Reviewing a minibinder against the sulfur carrier protein ThiS

The site on ThiS, a sulfur carrier protein from Methanobrevibacter, poses a mixed chemical problem. Valines and isoleucines on its strands and loops lie beside a cluster of glutamates, so a binder has to cover nonpolar surface while accommodating negative charges that are costly to remove from water.

The target sequence is: MSFTLIFENKKEDRELEGEITILDVLNELDVSIESTVVKNNGEIVEEETIIQDGDELQVIQIVYGG

The starting design, a helical minibinder of 80 residues, is: SMRELMRAVRELSDAVFELVAAVHQYGGRNLREVLQLLKEVQRILRAVRHASPSQIRRIANQTKVLIQKIKAMIQKIKNQ

This is the structural model for those sequences.
């Protein structure tokens, strides 16, 4: 199982092992959670959302320097 | 109704992405206020995920109010 991650205009596939949330991904990327917006399959999601097989996540930082 | 709530959530999503684009284009003069609105968005999305049938109308109305706040912030950012 896997999902696609789009971050800093780079697209990569990530392995889904067990239950992974948006928050888990944000912590791994070491981004400022309060100034980041996450698109999951084109729609905004909140950090407790569980990632599903085949999901496309786009992590967008509001401030420069990401 | 659930359909009304889901429509409102989709509109909220569109408004949020427009807000982010406005911040990127016009700068972060209102960043504290933008971050507060994003916290409200997170609360709404969590409420939607946990919604019981009796809460659907209330959450839809709250979502519509937040959409208008976001639209007002977008205009404020563009006018500075």
């Amino acid at each position: 199982m896997s999902f696609t991650l789009i971050f800093e205009n780079k697209k990569e596939d990530r392995e889904l092992e067990g239950e992974i949330t948006i928050l888990d991904v944000l912590n791994e990327l070491d981004v400022s959670i309060e100034s980041t917006v996450v698109k999951n399959n084109g729609e905004i999601v909140e950090e407790e959302t569980i990632i599903q097989d085949g999901d496309e996540l786009q992590v967008i930082q509001i401030v420069y320097g990401g | 109704s659930m359909r009304e709530l889901m429509r409102a959530v989709r509109e909220l999503s569109d408004a949020v992405f427009e807000l982010v684009a406005a911040v990127h284009q016009y700068g972060g003069r209102n960043l504290r206020e933008v971050l507060q609105l994003l916290k409200e968005v997170q609360r709404i999305l969590r409420a939607v995920r946990h919604a019981s049938p009796s809460q659907i109308r209330r959450i839809a109305n709250q979502t519509k109010v937040l959409i208008q706040k976001i639209k007002a912030m977008i205009q404020k950012i563009k006018n500075q």

All structures and effects on binding described here are computed predictions, and none has been measured.

The binder meets the site with its first two helices. Each mutant is made from the parent, meaning the best design so far, and is compared with it.

The first mutant changes valine 20 to methionine in the binder's first helix, where the valine rests against target Val37. With this mutation, the binder's predicted hold on the target loosens sharply. Methionine reaches beyond Val37 to target Ile60 and Ile62, but binder His24 loses its hydrogen bond to the backbone of target Gln61, and binder Gln42 leaves target Glu46. The longer side chain probably crowds the interface.

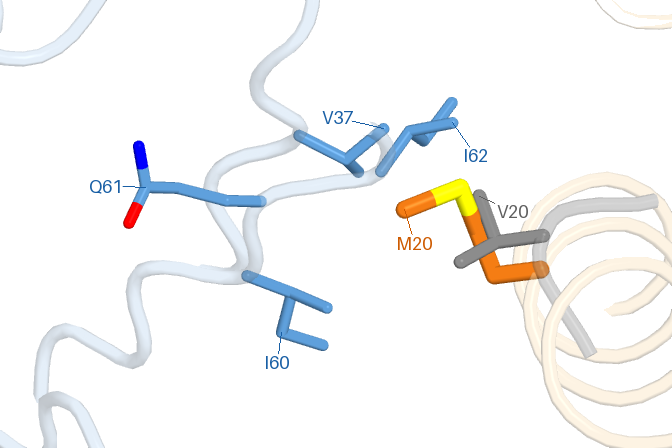
Valine 20 to methionine near target Val37, Ile60 and Ile62, with the old side chain gray, the new one orange and target residues blue. Here and below, any dashes link polar atoms that lie close in one sampled model; the discussion ignores those that don't recur across predictions.

On the second helix, leucine 35 to isoleucine alters a residue that touches target Ser35. This mutant is predicted to outperform the parent in binding, and it becomes the new parent. Isoleucine touches both Glu34 and Ser35 of the target, and binder Lys39 gains a salt bridge to Glu34. Branching closer to the backbone may fit this loop better.

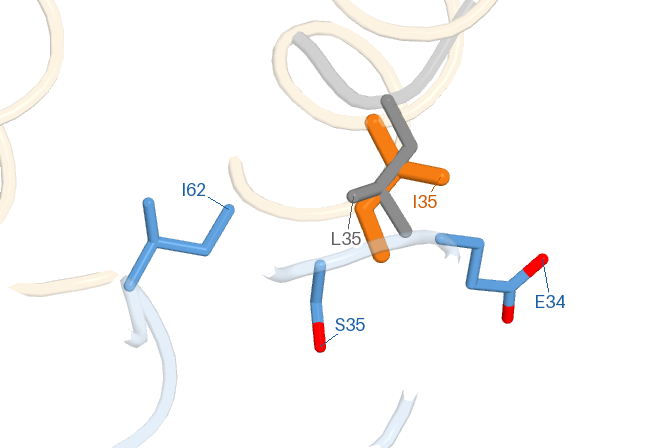
Leucine 35 to isoleucine, with target Glu34, Ser35 and Ile62.

Serine 52 to lysine falls in a binder loop, at a position with no lasting target contact. The model suggests that it does not appreciably affect recognition, and it is not kept. Contacts around target Glu46 shift, but the lysine itself finds no partner, probably because it lies too far from the glutamates.

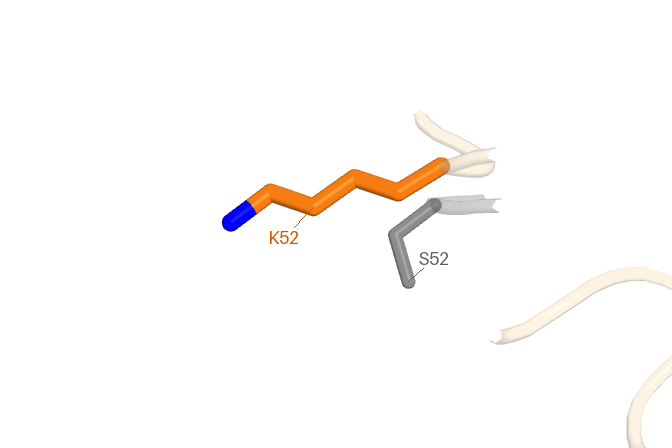
Serine 52 to lysine, with no target residue near enough to draw.

Arginine 49 to tyrosine replaces a second-helix residue that lies against target Glu46 and forms salt bridges with Glu46 and Glu48. In the model, this appears to leave the binder far worse at binding. Tyrosine only grazes Glu46, and binder Ile35 and Gln42 also lose contacts. A rigid, neutral ring presumably cannot stand in for a flexible positive side chain among carboxylates.

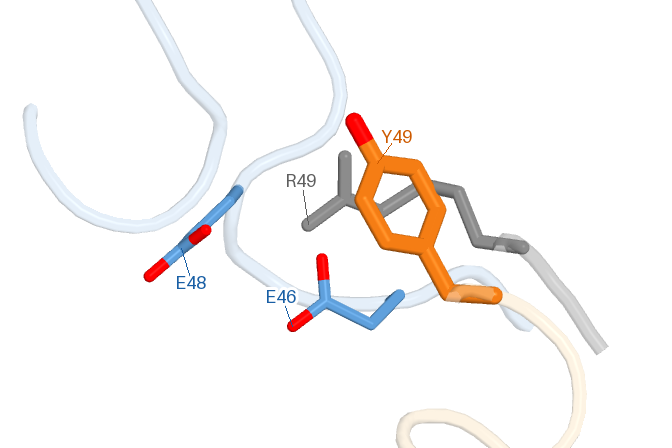
Arginine 49 to tyrosine, beside target Glu46 and Glu48.

The next mutant combines leucine 45 to phenylalanine with arginine 49 to lysine. The leucine, also on the second helix, sits against target Ile44, Val45 and Glu46, next to the arginine's salt bridges. With both mutations, the predicted hold loosens greatly. The model cannot place the binder reliably, so no contacts explain the loss. The ring may be too bulky or the lysine too short, but neither is tested alone.

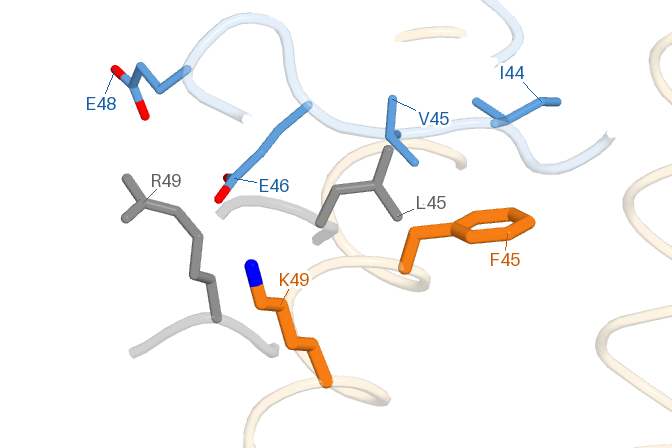
Leucine 45 to phenylalanine and arginine 49 to lysine, with target Ile44, Val45, Glu46 and Glu48.

Glycine 28 to proline comes together with glutamine 42 to arginine. The glycine, in the loop between the first two helices, has no stable contact, while the glutamine touches target Glu46 and hydrogen bonds to the backbone of Glu47. This mutant outperforms the parent in predicted binding, and both mutations are carried forward. Pro28 meets target Val63, and Arg42 lies against target Glu34 and Glu46. Proline may stiffen the loop, and arginine may suit the acidic surroundings even without a salt bridge, but the credit cannot be divided.

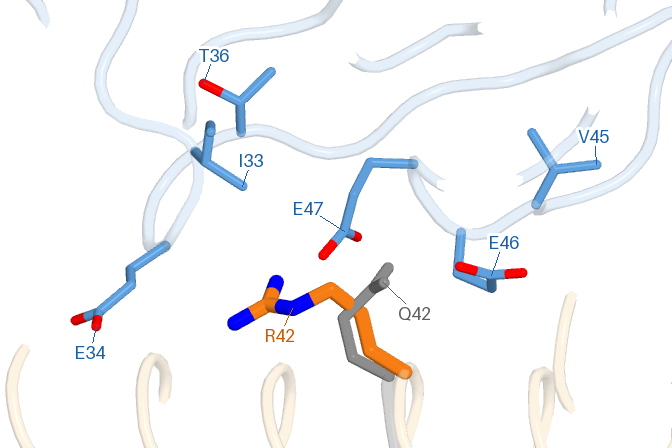
Glutamine 42 to arginine, among target Glu34, Thr36, Glu46 and Glu47.

Arginine 49 to alanine trims a side chain that, in the new parent, pairs with target Glu46 and touches Glu48. The model suggests that this hinders recognition. Alanine makes no lasting contact and the other contacts hold, which points to the arginine's own interactions as the missing contribution.

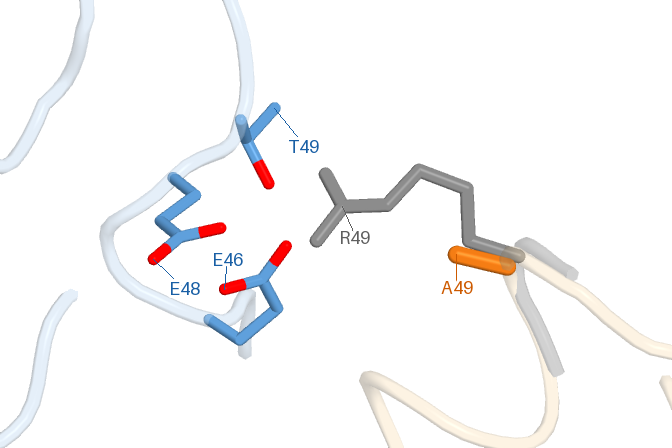
Arginine 49 to alanine, with target Glu46, Glu48 and Thr49.

Serine 13 to glutamate is paired with methionine 73 to glutamate. The serine, on the first helix, touches target Ile44 and hydrogen bonds to its backbone, while the third-helix methionine has no regular target contact. In the model, the pair leaves the binder no better or worse, and the parent stays. Glu13 keeps the serine's interactions but approaches the like charge of target Glu43. Binder Phe17 and Val20 lose some nonpolar contacts as Val34 and Arg42 gain others, so the changes may offset one another.

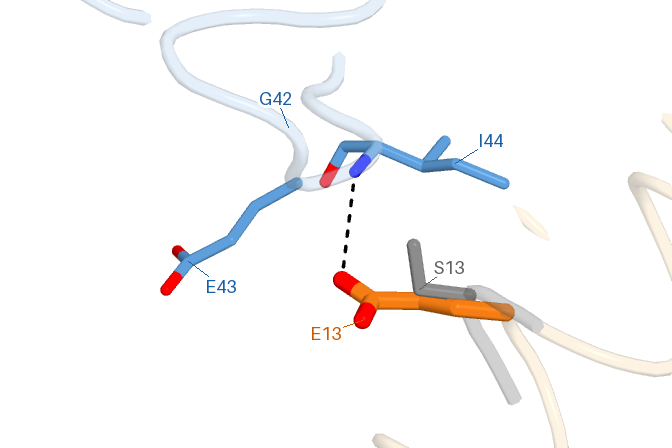
Serine 13 to glutamate, with target Gly42, Glu43 and Ile44.

Serine 13 to glutamate, at the same Ile44 contact, next accompanies glutamate 40 to glutamine, at a second-helix position that does not engage the target. The predicted hold is essentially unchanged, and neither mutation is kept. Gln40 stays out of contact, and Glu13 preserves the backbone hydrogen bond. Binder Phe17 and Val20 again shed contacts at no evident cost.

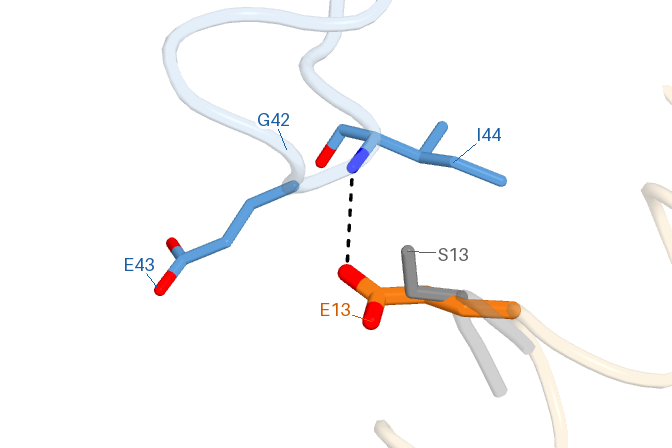
Serine 13 to glutamate in the Gln40 mutant, near target Glu43 and Ile44.

Another mutant joins serine 13 to glutamate with arginine 58 to serine, which removes a third-helix charge that has no target partner. It roughly matches the parent in predicted binding and is set aside. Glu13 touches target Glu43 and retains the bond to Ile44, while Ser58 makes no contact. Positive charge away from the interface seems to matter little.

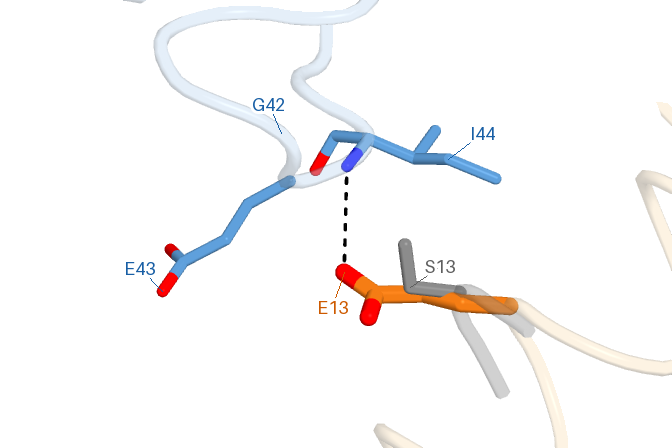
Serine 13 to glutamate in the Ser58 mutant, near target Glu43 and Ile44.

Serine 13 to glutamate then appears alone, isolating the position beside target Ile44. The model suggests no real effect on recognition, so serine stays. The backbone hydrogen bond persists, which may explain the tolerance, although binder Phe17 slips from target Val37 and Ile60, and Val20 from Val37. The companion mutations in the preceding mutants were therefore probably close to neutral too.

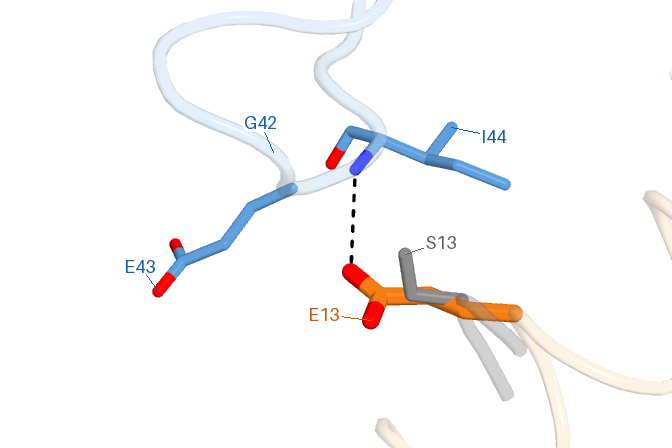
Serine 13 to glutamate alone, with target Gly42, Glu43 and Ile44.

Phenylalanine 17 to isoleucine and arginine 42 to histidine alter both contacting helices. The phenylalanine spans target Val37, Lys39, Ile44 and Ile60, and the arginine touches Glu34 and Glu46. In the model, this binder appears far worse at binding. Ile17 reaches only target Lys39, while His42 trades the glutamates for a hydrogen bond to the backbone of target Thr36. Reduced nonpolar coverage, lost positive charge or both could be responsible.

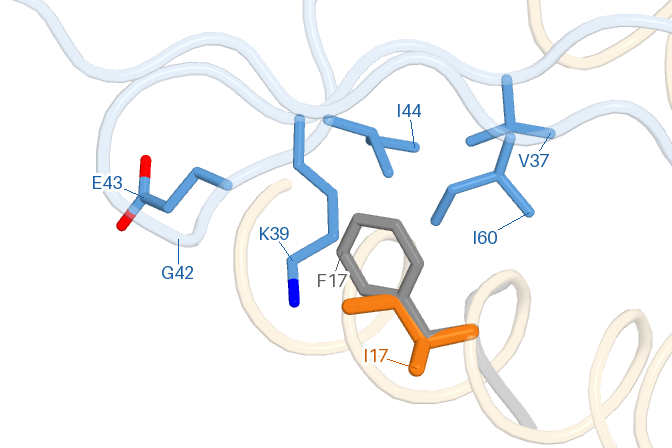
Phenylalanine 17 to isoleucine, among target Val37, Lys39, Ile44 and Ile60.

On the second helix, valine 34 to leucine is combined with arginine 42 to tyrosine. The valine just brushes target Ile62, and the arginine lies against Glu34 and Glu46. With these mutations, the predicted hold loosens. Leu34 meets Ile62 more fully, though binder Leu31 loses it. Tyr42 touches target Ile33 and Glu46 and bonds to the Thr36 backbone, but leaves Glu34. The new contacts may not repay the lost charge, though the leucine could share the blame.

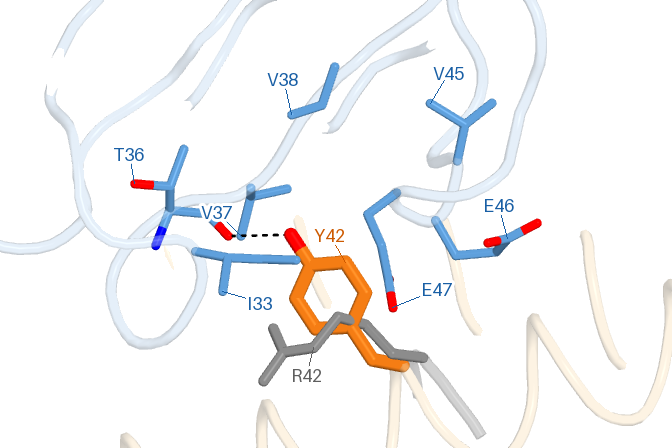
Arginine 42 to tyrosine, with target Ile33, Thr36 and Glu46.

Valine 16 to threonine, at a first-helix residue touching target Val37 and Ile44, comes with arginine 49 to glycine, at the salt bridge to Glu46. This mutant underperforms the parent in predicted binding. Thr16 keeps only Ile44, and Gly49 does not reach the target. Given the alanine result, losing the arginine could suffice, so the cost of a hydroxyl on the nonpolar patch remains uncertain.

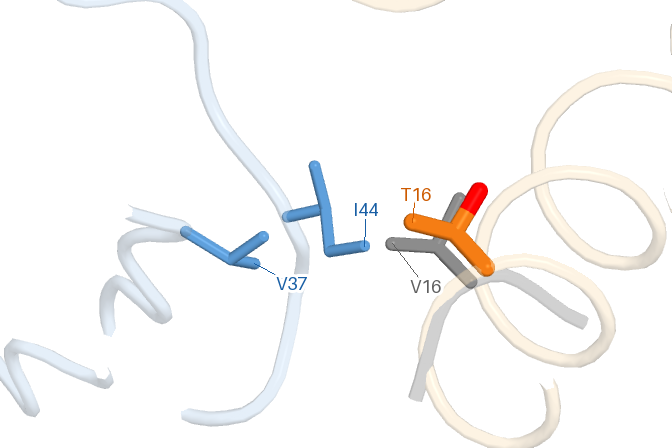
Valine 16 to threonine, beside target Val37 and Ile44.

Serine 13 to threonine and leucine 45 to valine change residues that both touch target Ile44, with the leucine also covering Val45 and Glu46. The model suggests that the pair hinders recognition. Thr13 keeps the hydrogen bond and adds target Lys39 and Glu43, and the new valine retains the leucine's partners. Binder Arg42 leaves target Glu46, however, and binder Arg46 switches its salt bridge from Glu47 to Glu48. These contacts do not clearly explain the loss.

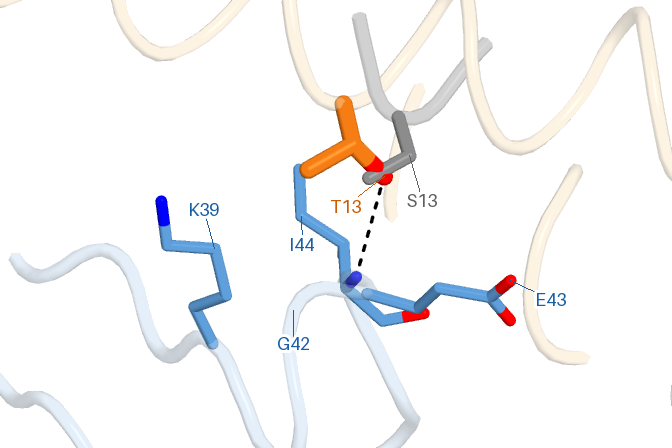
Serine 13 to threonine, with target Lys39, Glu43 and Ile44.

Isoleucine 35 to valine shortens the residue against target Glu34, while leucine 45 to asparagine makes the one over target Ile44, Val45 and Glu46 polar. In the model, the binder comes out much worse at binding. Val35 still touches Glu34. Asn45 hydrogen bonds to the Ile44 backbone and touches Glu46 but gives up the nonpolar packing, and binder Arg46 loses its salt bridge to target Glu47. The asparagine is the likelier cause, though it is not isolated.

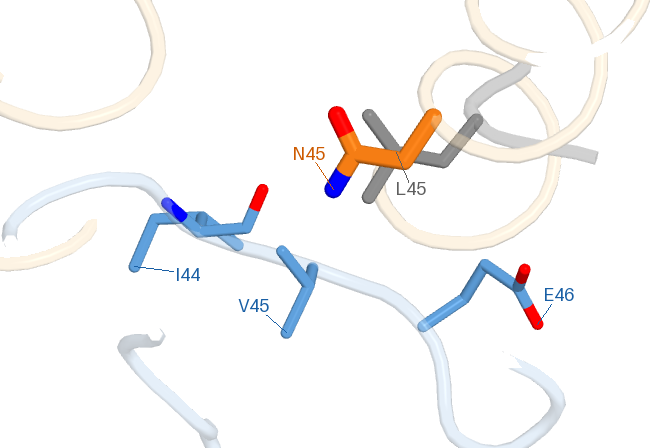
Leucine 45 to asparagine, against target Ile44, Val45 and Glu46.

Serine 13 to histidine and arginine 49 to threonine replace the partners of the target's Ile44 backbone and Glu46 carboxylate, respectively. The predicted hold weakens. His13 touches target Glu43 and Ile44 without the hydrogen bond, and Thr49 has no lasting contact. The missing arginine is again a plausible explanation, leaving the histidine's share unknown.

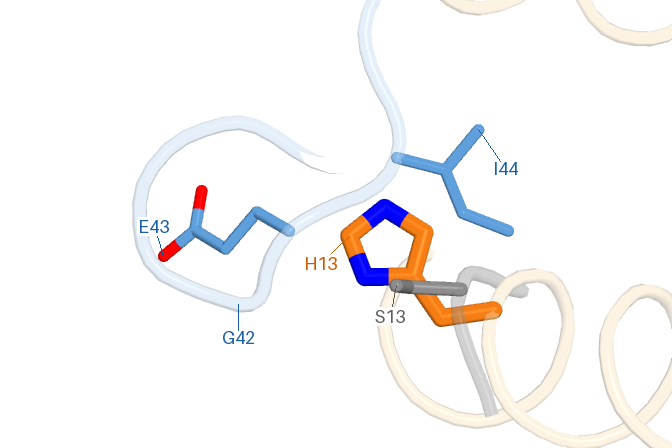
Serine 13 to histidine, with target Gly42, Glu43 and Ile44.

Methionine 73 to glutamate, now alone, changes a third-helix residue outside the interface. This mutant about matches the parent in predicted binding and is not kept. Glu73 is probably too remote to matter, and lost contacts from binder Phe17 to target Ile60 and from Val20 to Ile62 carry no apparent penalty.

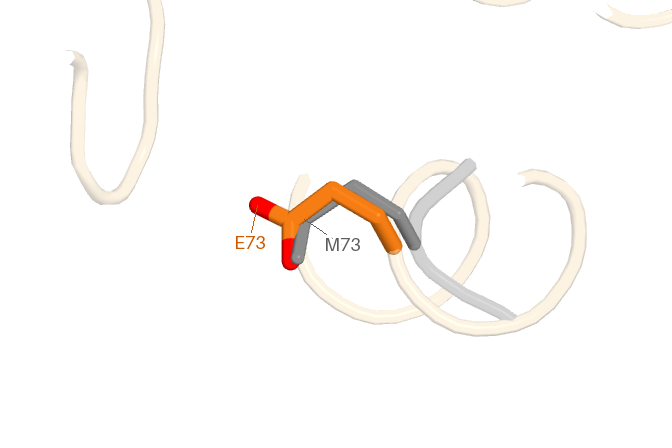
Methionine 73 to glutamate, with no target residue close enough to show.

The best design overall carries leucine 35 to isoleucine, glycine 28 to proline and glutamine 42 to arginine. It is predicted to bind far better than the starting design, and its interface is modelled with confidence.

Its sequence is: SMRELMRAVRELSDAVFELVAAVHQYGPRNLREVIQLLKEVRRILRAVRHASPSQIRRIANQTKVLIQKIKAMIQKIKNQ

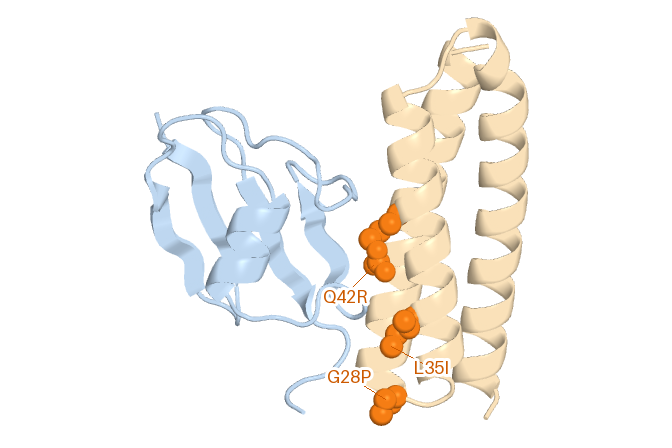
The final complex, with the target pale blue, the binder pale orange and the side chains that differ from the start as orange spheres.

The predictions favor a binder with a closely fitted nonpolar surface bordered by positive charge. Binder Val16, Phe17, Val20, Leu38 and Leu45 cover the patch around target Val37, Ile44 and Ile62, and Pro28 and Leu31 extend the coverage to Val63. Valine does much better than methionine at binder position 20, and isoleucine improves on leucine at 35. Phenylalanine at 17 and leucine at 45 are the safest choices, although that evidence comes from paired mutations. Binder Ser13 and His24 supply hydrogen bonds to the target backbone, with glutamate an acceptable substitute at 13.

Facing the target's glutamates, the predictions favor arginine, most clearly at binder position 49 and more tentatively at 42, alongside the unmutated Arg46. They argue against removing those charges, adding bulk at 20 or making 45 polar, and they show no gain from the charge changes made away from the interface. Extra contacts alone do not ensure better predicted binding: this site appears to reward side chains whose size and charge match the surface directly opposite.